Designing an antibody against a PfkB domain protein

How can an antibody match a surface where acidic and basic side chains lie among aromatic rings? This site on the carbohydrate kinase PfkB domain-containing protein of Oliverpabstia intestinalis poses that problem. All structures and outcomes here are computed, so they are plausible predictions that no measurement has confirmed.

Target sequence: MRLAAIGDNCVDFYEKQGWAYPGGNAVNVAAYGRQLGMDAAYLGWIGTDNFGDMMQEKLKEQDVETVRMQRKQGKTAITYIELLDGDRKFGEDFLNVLEGFQLSDGDLQYLAGFLNKALEGEPLKRCMEAGAKKAALTISHFGAW

Starting antibody Fv: VH: QVQLQESGPGLVAPSQSLSITCTVSGFSLTSASVNWVRQPPGKGLEWLGMIWYDGDTYYNSALKSRLSISKDNSKSQVFLKMNSLHTDDTARYYCARLRIPRLAYWGQGTTVTVSS VL: DIVLTQSPASLSASVGETVTITCRASGNAYELFAWYQQKQGKSPQLLVYYTDYLEDGVPSRFSGSGSGTQYSLKINSLQPDDFGSYYCQHKYGNSLTFGGGTKLEIK

Predicted starting complex, target first:
Amino acid sequence: MRLAAIGDNCVDFYEKQGWAYPGGNAVNVAAYGRQLGMDAAYLGWIGTDNFGDMMQEKLKEQDVETVRMQRKQGKTAITYIELLDGDRKFGEDFLNVLEGFQLSDGDLQYLAGFLNKALEGEPLKRCMEAGAKKAALTISHFGAW
Amino acid sequence: QVQLQESGPGLVAPSQSLSITCTVSGFSLTSASVNWVRQPPGKGLEWLGMIWYDGDTYYNSALKSRLSISKDNSKSQVFLKMNSLHTDDTARYYCARLRIPRLAYWGQGTTVTVSS
Amino acid sequence: DIVLTQSPASLSASVGETVTITCRASGNAYELFAWYQQKQGKSPQLLVYYTDYLEDGVPSRFSGSGSGTQYSLKINSLQPDDFGSYYCQHKYGNSLTFGGGTKLEIK
């Protein structure tokens, strides 16, 4: 089974600890899919900063396909997090380069090849244009099973 | 509305200890951190240290041996203590609330003169 | 231990001019930079945070930029109220550091 996760990523930045980890809904789905033994790809934008380097490196370490994890001039998205008695409390978000995220025809061509499936691009582009700033989309294809 | 106000002794003799109180309002010390910054006359800003929401403290490494920061959450007060004062510890002392990466809210500061 | 080298230490300029103040970090600062204005006898006031985000209420003639070890504050079309001192600041984890400051004086 192959899984493509699209859109949302951020650096999860733990304010007190100074820790930076990969996060975001689509990135987490792709990483989790790999842990379940699926082939997984992530499509989205990261900045040209060191946090973008960290994001790409960490996804590659999880064997997530990053061919469409594209570098855009600017800062990688970041979410500030606090640990209060072991519970995560989310603070400020900065979308940075993700503010302008759009699926391209190149992204759609990659998705069709990766999923071995014909896709209708306009419905997918419209899904990613929905009103949420942290939009995420997951597309999967089951084999003959 | 977030506010911070420093209260200190004004004049202190060399070799004695300095104690300054920062009284805060508009936020809880259990969910924010407070930083101490000083400014000698005619000079720049120098970070002294901070106290986190859980009470953990961190200090400027050059001053660490002389500094102590503590707080009382129920009174909304943060305390700075500096031991073994020198005349070059004369400065305006500020408390400020951190919203990473920035000190978004500052008190008016209190001037401490270290003189015999 | 990040050390910040702010330049110039002082600067004279006329109303209407554009000036740039720079801050160099001794190591990678991850764009976690802020800029403050301090007028004579007043507390510092935040202008820019996270390198290029403008604090609410700050005029758009102020802008920040930078990456890695090099950061700048630009002030377009100086106004009489812009004269004073400026400080860069970096924080990562439990380390917080100010630059040495820049005094901006009217010519």

Numbering runs sequentially along each chain. Antibody residues are marked VH or VL, and unmarked residues belong to the target. Each trial mutates the parent, the best design so far.

Trial 1. VH Asp56 in CDR-H2 lies against target Lys16 and forms a salt bridge with it. What does VH D56N do?

Result: It ranks far lower, and no reliable bound structure emerges. Asparagine is similar in size but neutral, so the charge probably matters.

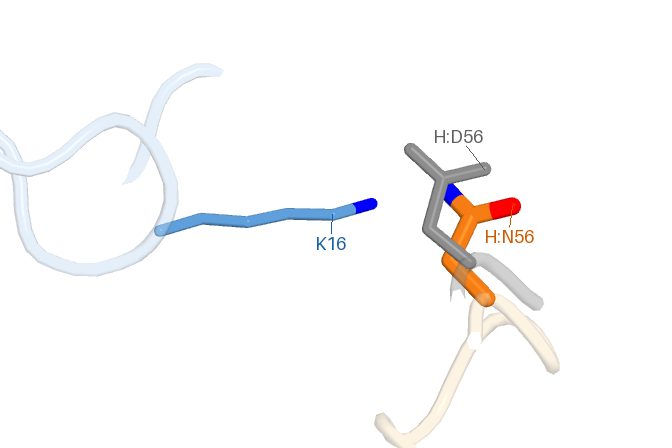
VH D56N beside target Lys16, with the old side chain gray, the new one orange and the target blue. Throughout, dashed lines are the polar contacts of just the one model drawn; a bond that most other predictions lack is treated as absent in the text.

Trial 2. VH Tyr53 in CDR-H2 rests on target Glu82 and Leu84, while VL Asp52 in CDR-L2 pairs with Lys75. How does VH Y53D/VL D52S fare?

Result: It comes out far behind in the prediction, with its placement uncertain. An acid near Glu82, the loss of a salt bridge, or both could be responsible.

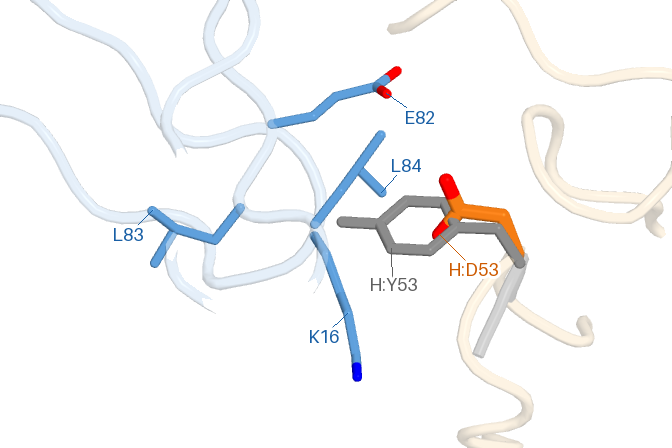
VH Y53D overlaid on the parent's pose, near target Lys16, Glu82, Leu83 and Leu84.

Trial 3. VL Gly93 in CDR-L3 only grazes target Glu15, Lys16 and Gly18. What follows from VL G93S?

Result: It is computed to be favorable and becomes the parent. Serine hydrogen-bonds to the backbone of Glu15 and Lys16, and its own backbone bonds to Glu15, likely anchoring the loop.

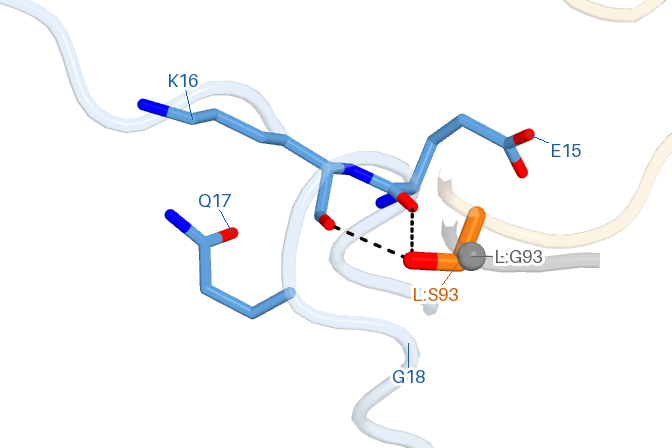
VL G93S beside target Glu15, Lys16, Gln17 and Gly18.

Trial 4. VL Asp52 forms a salt bridge with target Lys75. What is the effect of VL D52Q?

Result: It is predicted to impair binding greatly, leaving no dependable pose. Glutamine, like the earlier serine, is neutral, suggesting that Lys75 needs a negative partner.

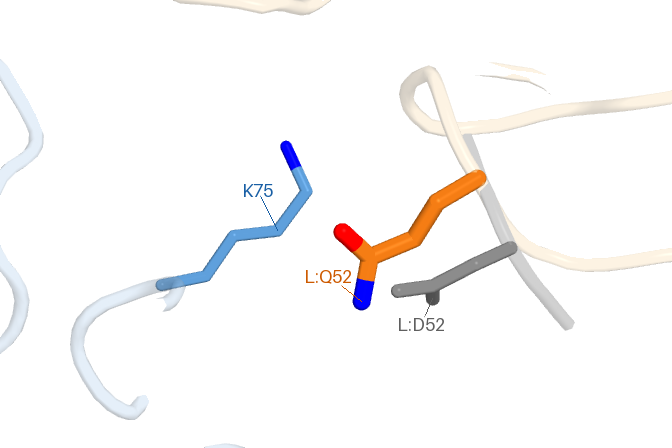
VL D52Q beside target Lys75.

Trial 5. VH Ser31 in CDR-H1 brushes target Glu82 and Lys89. VL Tyr50 in CDR-L2 nestles against Lys75, Ile78 and Phe94, with a backbone hydrogen bond to Lys75. How does VH S31K/VL Y50W compare?

Result: It ranks far lower, without a convincing complex. Tryptophan may crowd a snug contact, but the lysine could also contribute.

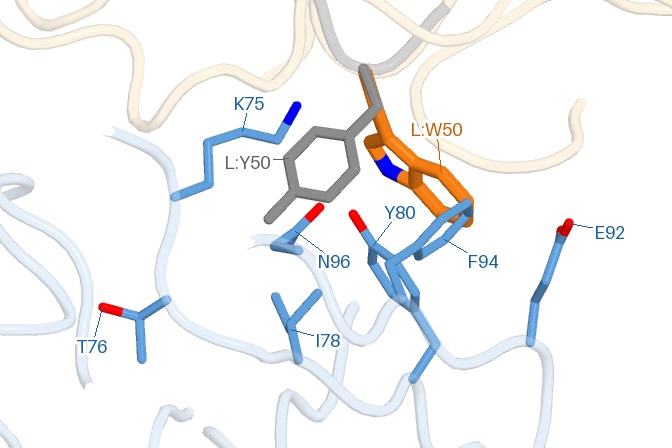
VL Y50W overlaid on the parent's pose, near target residues including Lys75, Ile78 and Phe94.

Trial 6. VH Asp56 pairs with target Lys16, and VH Arg102 in CDR-H3 with Glu92. What happens with VH D56N/VH R102N?

Result: It is computed to be strongly unfavorable, and the pose is unresolved. Both salt bridges lose a charge, but VH D56N already did badly alone, so the arginine's importance is unclear.

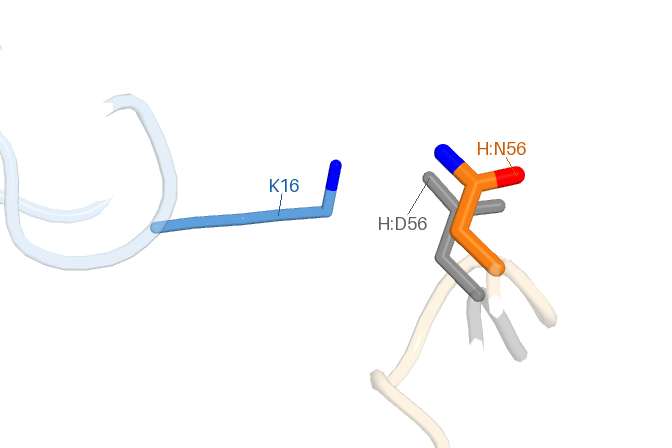
VH D56N beside target Lys16.

Trial 7. VH Tyr53 contacts target Glu82 and Leu84 and hydrogen-bonds to the Leu83 backbone. VL Tyr53 in CDR-L2 lies on Phe94 and hydrogen-bonds to Asn96. Where does VH Y53N/VL Y53I rank?

Result: It ranks lower. The asparagine hydrogen-bonds to Glu82, the isoleucine still touches Phe94, and VL Asn28 and VL Glu31 gain packing against Asn50 and Asp49, respectively. These contacts apparently cannot replace what the tyrosines supplied.

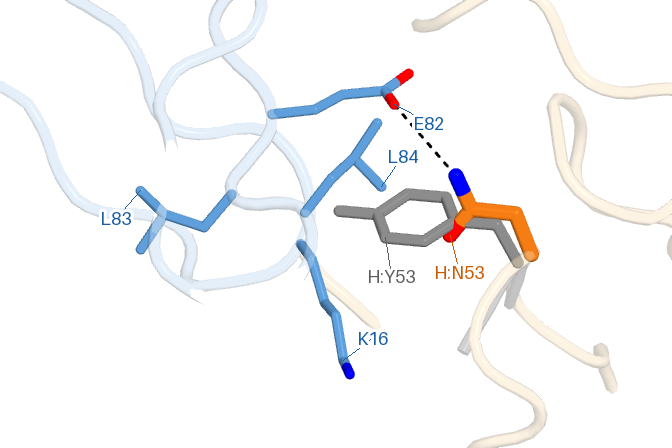
VH Y53N near target Lys16, Glu82, Leu83 and Leu84.

Trial 8. VH Ile100 in CDR-H3 touches target Glu15, Tyr80 and Glu82. VL Tyr92 in CDR-L3 rests on Phe13 and Gly18, hydrogen-bonding to the latter's backbone. What does VH I100P/VL Y92F do?

Result: It comes out ahead in the prediction, and both mutations are kept. Proline still meets Glu15 and Tyr80, and phenylalanine meets Phe13 and Gly18 without the hydrogen bond. The contacts do not explain the gain, though proline might stiffen its loop.

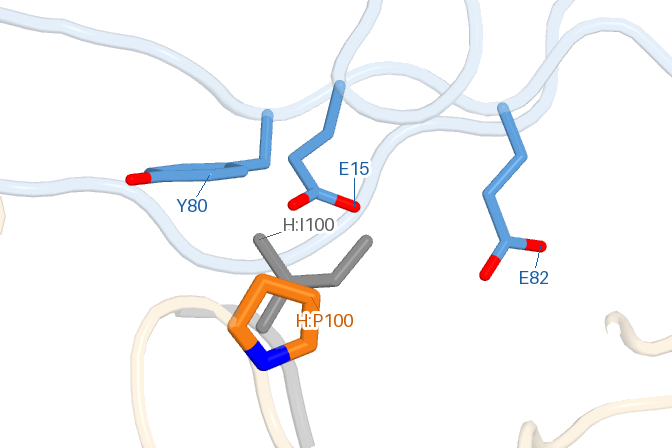
VH I100P beside target Glu15, Tyr80 and Glu82.

Trial 9. VL Tyr30 in CDR-L1 leans on target Asn50, while VL Leu96 in CDR-L3 has no stable target contact. How does VL Y30F/VL L96Y fare?

Result: It is computed to be unfavorable. Phenylalanine still meets Asn50 and the new tyrosine finds no lasting partner, so the contacts leave the decline unexplained.

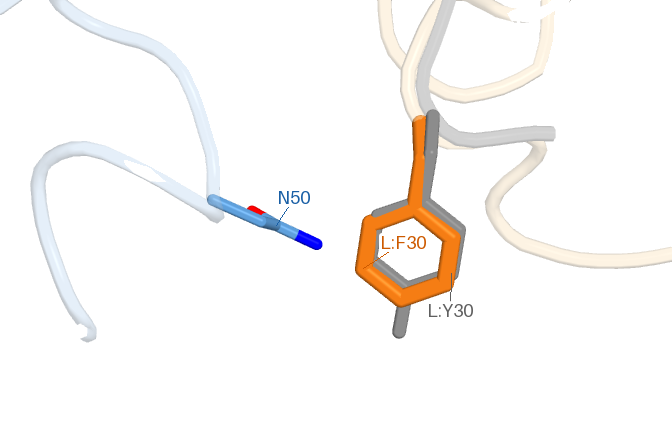
VL Y30F beside target Asn50.

Trial 10. VL Ser93 hydrogen-bonds to the backbone of target Lys16, and VL Leu96 makes no consistent target contact. What follows from VL S93G/VL L96Y?

Result: It falls far behind in the prediction. The serine's bond disappears and VL Phe92 leaves Phe13 and Gly18, while VL Lys91 settles against Glu15 and VL Tyr96 grazes it. Either mutation may have shifted CDR-L3.

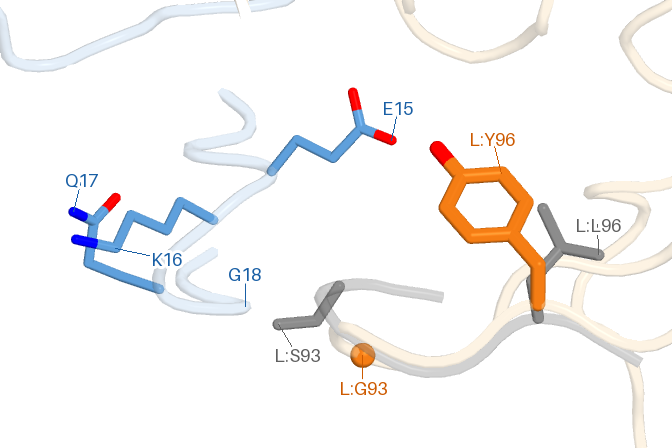
VL S93G/VL L96Y near target Glu15, Lys16, Gln17 and Gly18.

Trial 11. Neither VH Ser33 in CDR-H1 nor VL Leu96 steadily touches the target. What is the effect of VH S33K/VL L96Y?

Result: It ranks far lower, with no trustworthy pose. Either larger side chain might disturb the binding loops, and this trial cannot separate them.

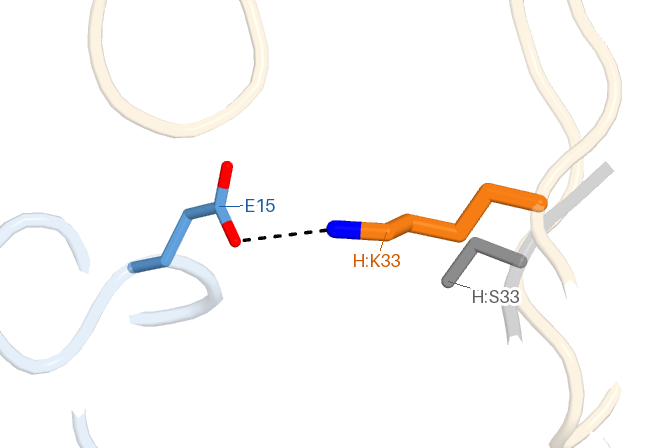
VH S33K near target Glu15.

Trial 12. VH Ser33 lacks a steady target partner, and VL Asn94 in CDR-L3 just skims Lys16. How does VH S33K/VL N94P compare?

Result: It is predicted to improve binding and becomes the parent. Lysine forms salt bridges with Glu15 and Glu82, VH Tyr53 gains a hydrogen bond to Glu82, and proline makes no stable target contact. The bridges plausibly help, although proline may contribute through loop shape. VL L96Y now looks the likelier problem in trial 11.

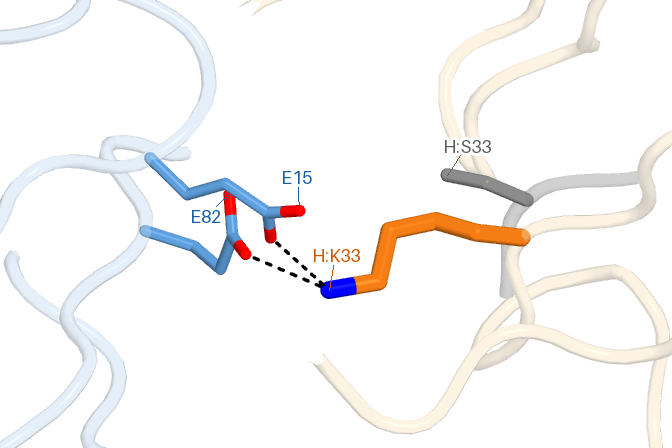
VH S33K beside target Glu15 and Glu82.

Trial 13. VH Trp52 in CDR-H2 lies across target Glu15 and Lys16. VL Glu31 in CDR-L1 touches Lys75 and sits near the like-charged Asp49. What happens with VH W52K/VL E31W?

Result: It is computed to be strongly unfavorable, with no clear binding arrangement. Any relief of repulsion near Asp49 seems outweighed, perhaps by lost ring packing, a positive charge beside Lys16 or added bulk near Lys75.

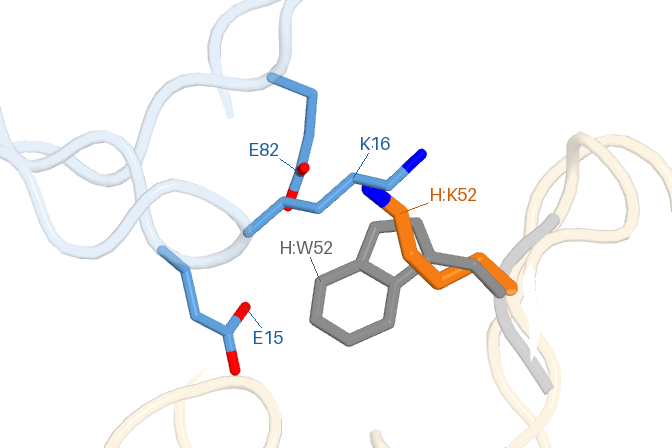
VH W52K overlaid on the parent's pose, near target Glu15, Lys16 and Glu82.

Trial 14. VL Tyr53 rests on target Phe94 and hydrogen-bonds to Asn96. Where does VL Y53N rank?

Result: It ranks far lower. Asparagine trades both contacts for a hydrogen bond to Lys75. Together with the milder decline in trial 7, where isoleucine still touched Phe94, this suggests that nonpolar packing matters here.

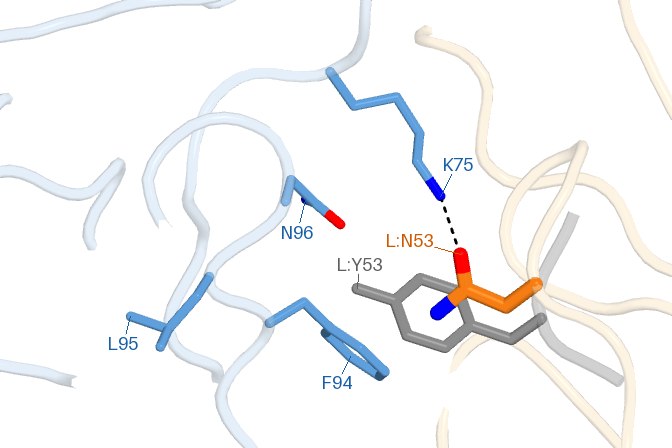
VL Y53N near target Lys75, Phe94, Leu95 and Asn96.

The best design comes from trial 12 and ranks far higher than the start, with a confidently predicted interface. It carries VH S33K/I100P and VL Y92F/G93S/N94P.

Final sequence: VH: QVQLQESGPGLVAPSQSLSITCTVSGFSLTSAKVNWVRQPPGKGLEWLGMIWYDGDTYYNSALKSRLSISKDNSKSQVFLKMNSLHTDDTARYYCARLRPPRLAYWGQGTTVTVSS VL: DIVLTQSPASLSASVGETVTITCRASGNAYELFAWYQQKQGKSPQLLVYYTDYLEDGVPSRFSGSGSGTQYSLKINSLQPDDFGSYYCQHKFSPSLTFGGGTKLEIK

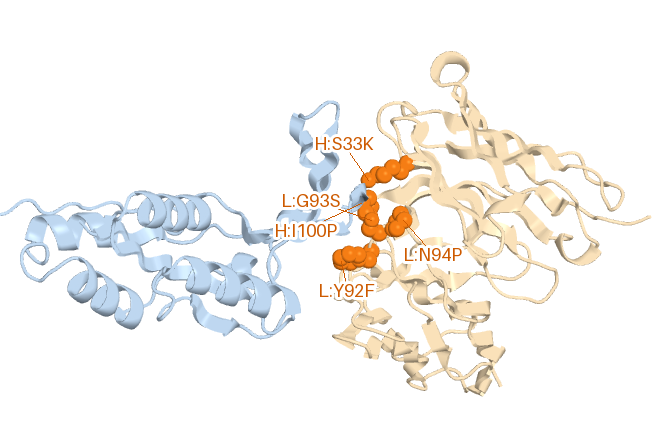
The final complex, with the target pale blue, the antibody pale orange and side chains that differ from the start as orange spheres.

What does this target want? The predictions favor complementary charges: VH Asp54 and VH Asp56 for Lys16, VL Asp52 for Lys75, and VH Lys33 for Glu15 and Glu82. Single mutations support VH Asp56 and VL Asp52 most directly. The final model also pairs VH Arg99 and VH Arg102 with Glu92, and VL Lys91 with Glu15.

They also favor aromatic packing, with VL Tyr49, VL Tyr50 and VL Tyr53 around Phe94, VH Trp52 over Glu15 and Lys16, VH Tyr53 against Leu84, and VL Phe92 against Phe13. A small hydrogen-bonding side chain, VL Ser93, suits the backbone around Lys16. VH Pro100 and VL Pro94 are accommodated, though neither was tested alone.

The predictions argue against neutralizing the acids that face target lysines or replacing the packed rings with polar side chains. VL L96Y also looks worth avoiding, since every combination containing it ranks lower.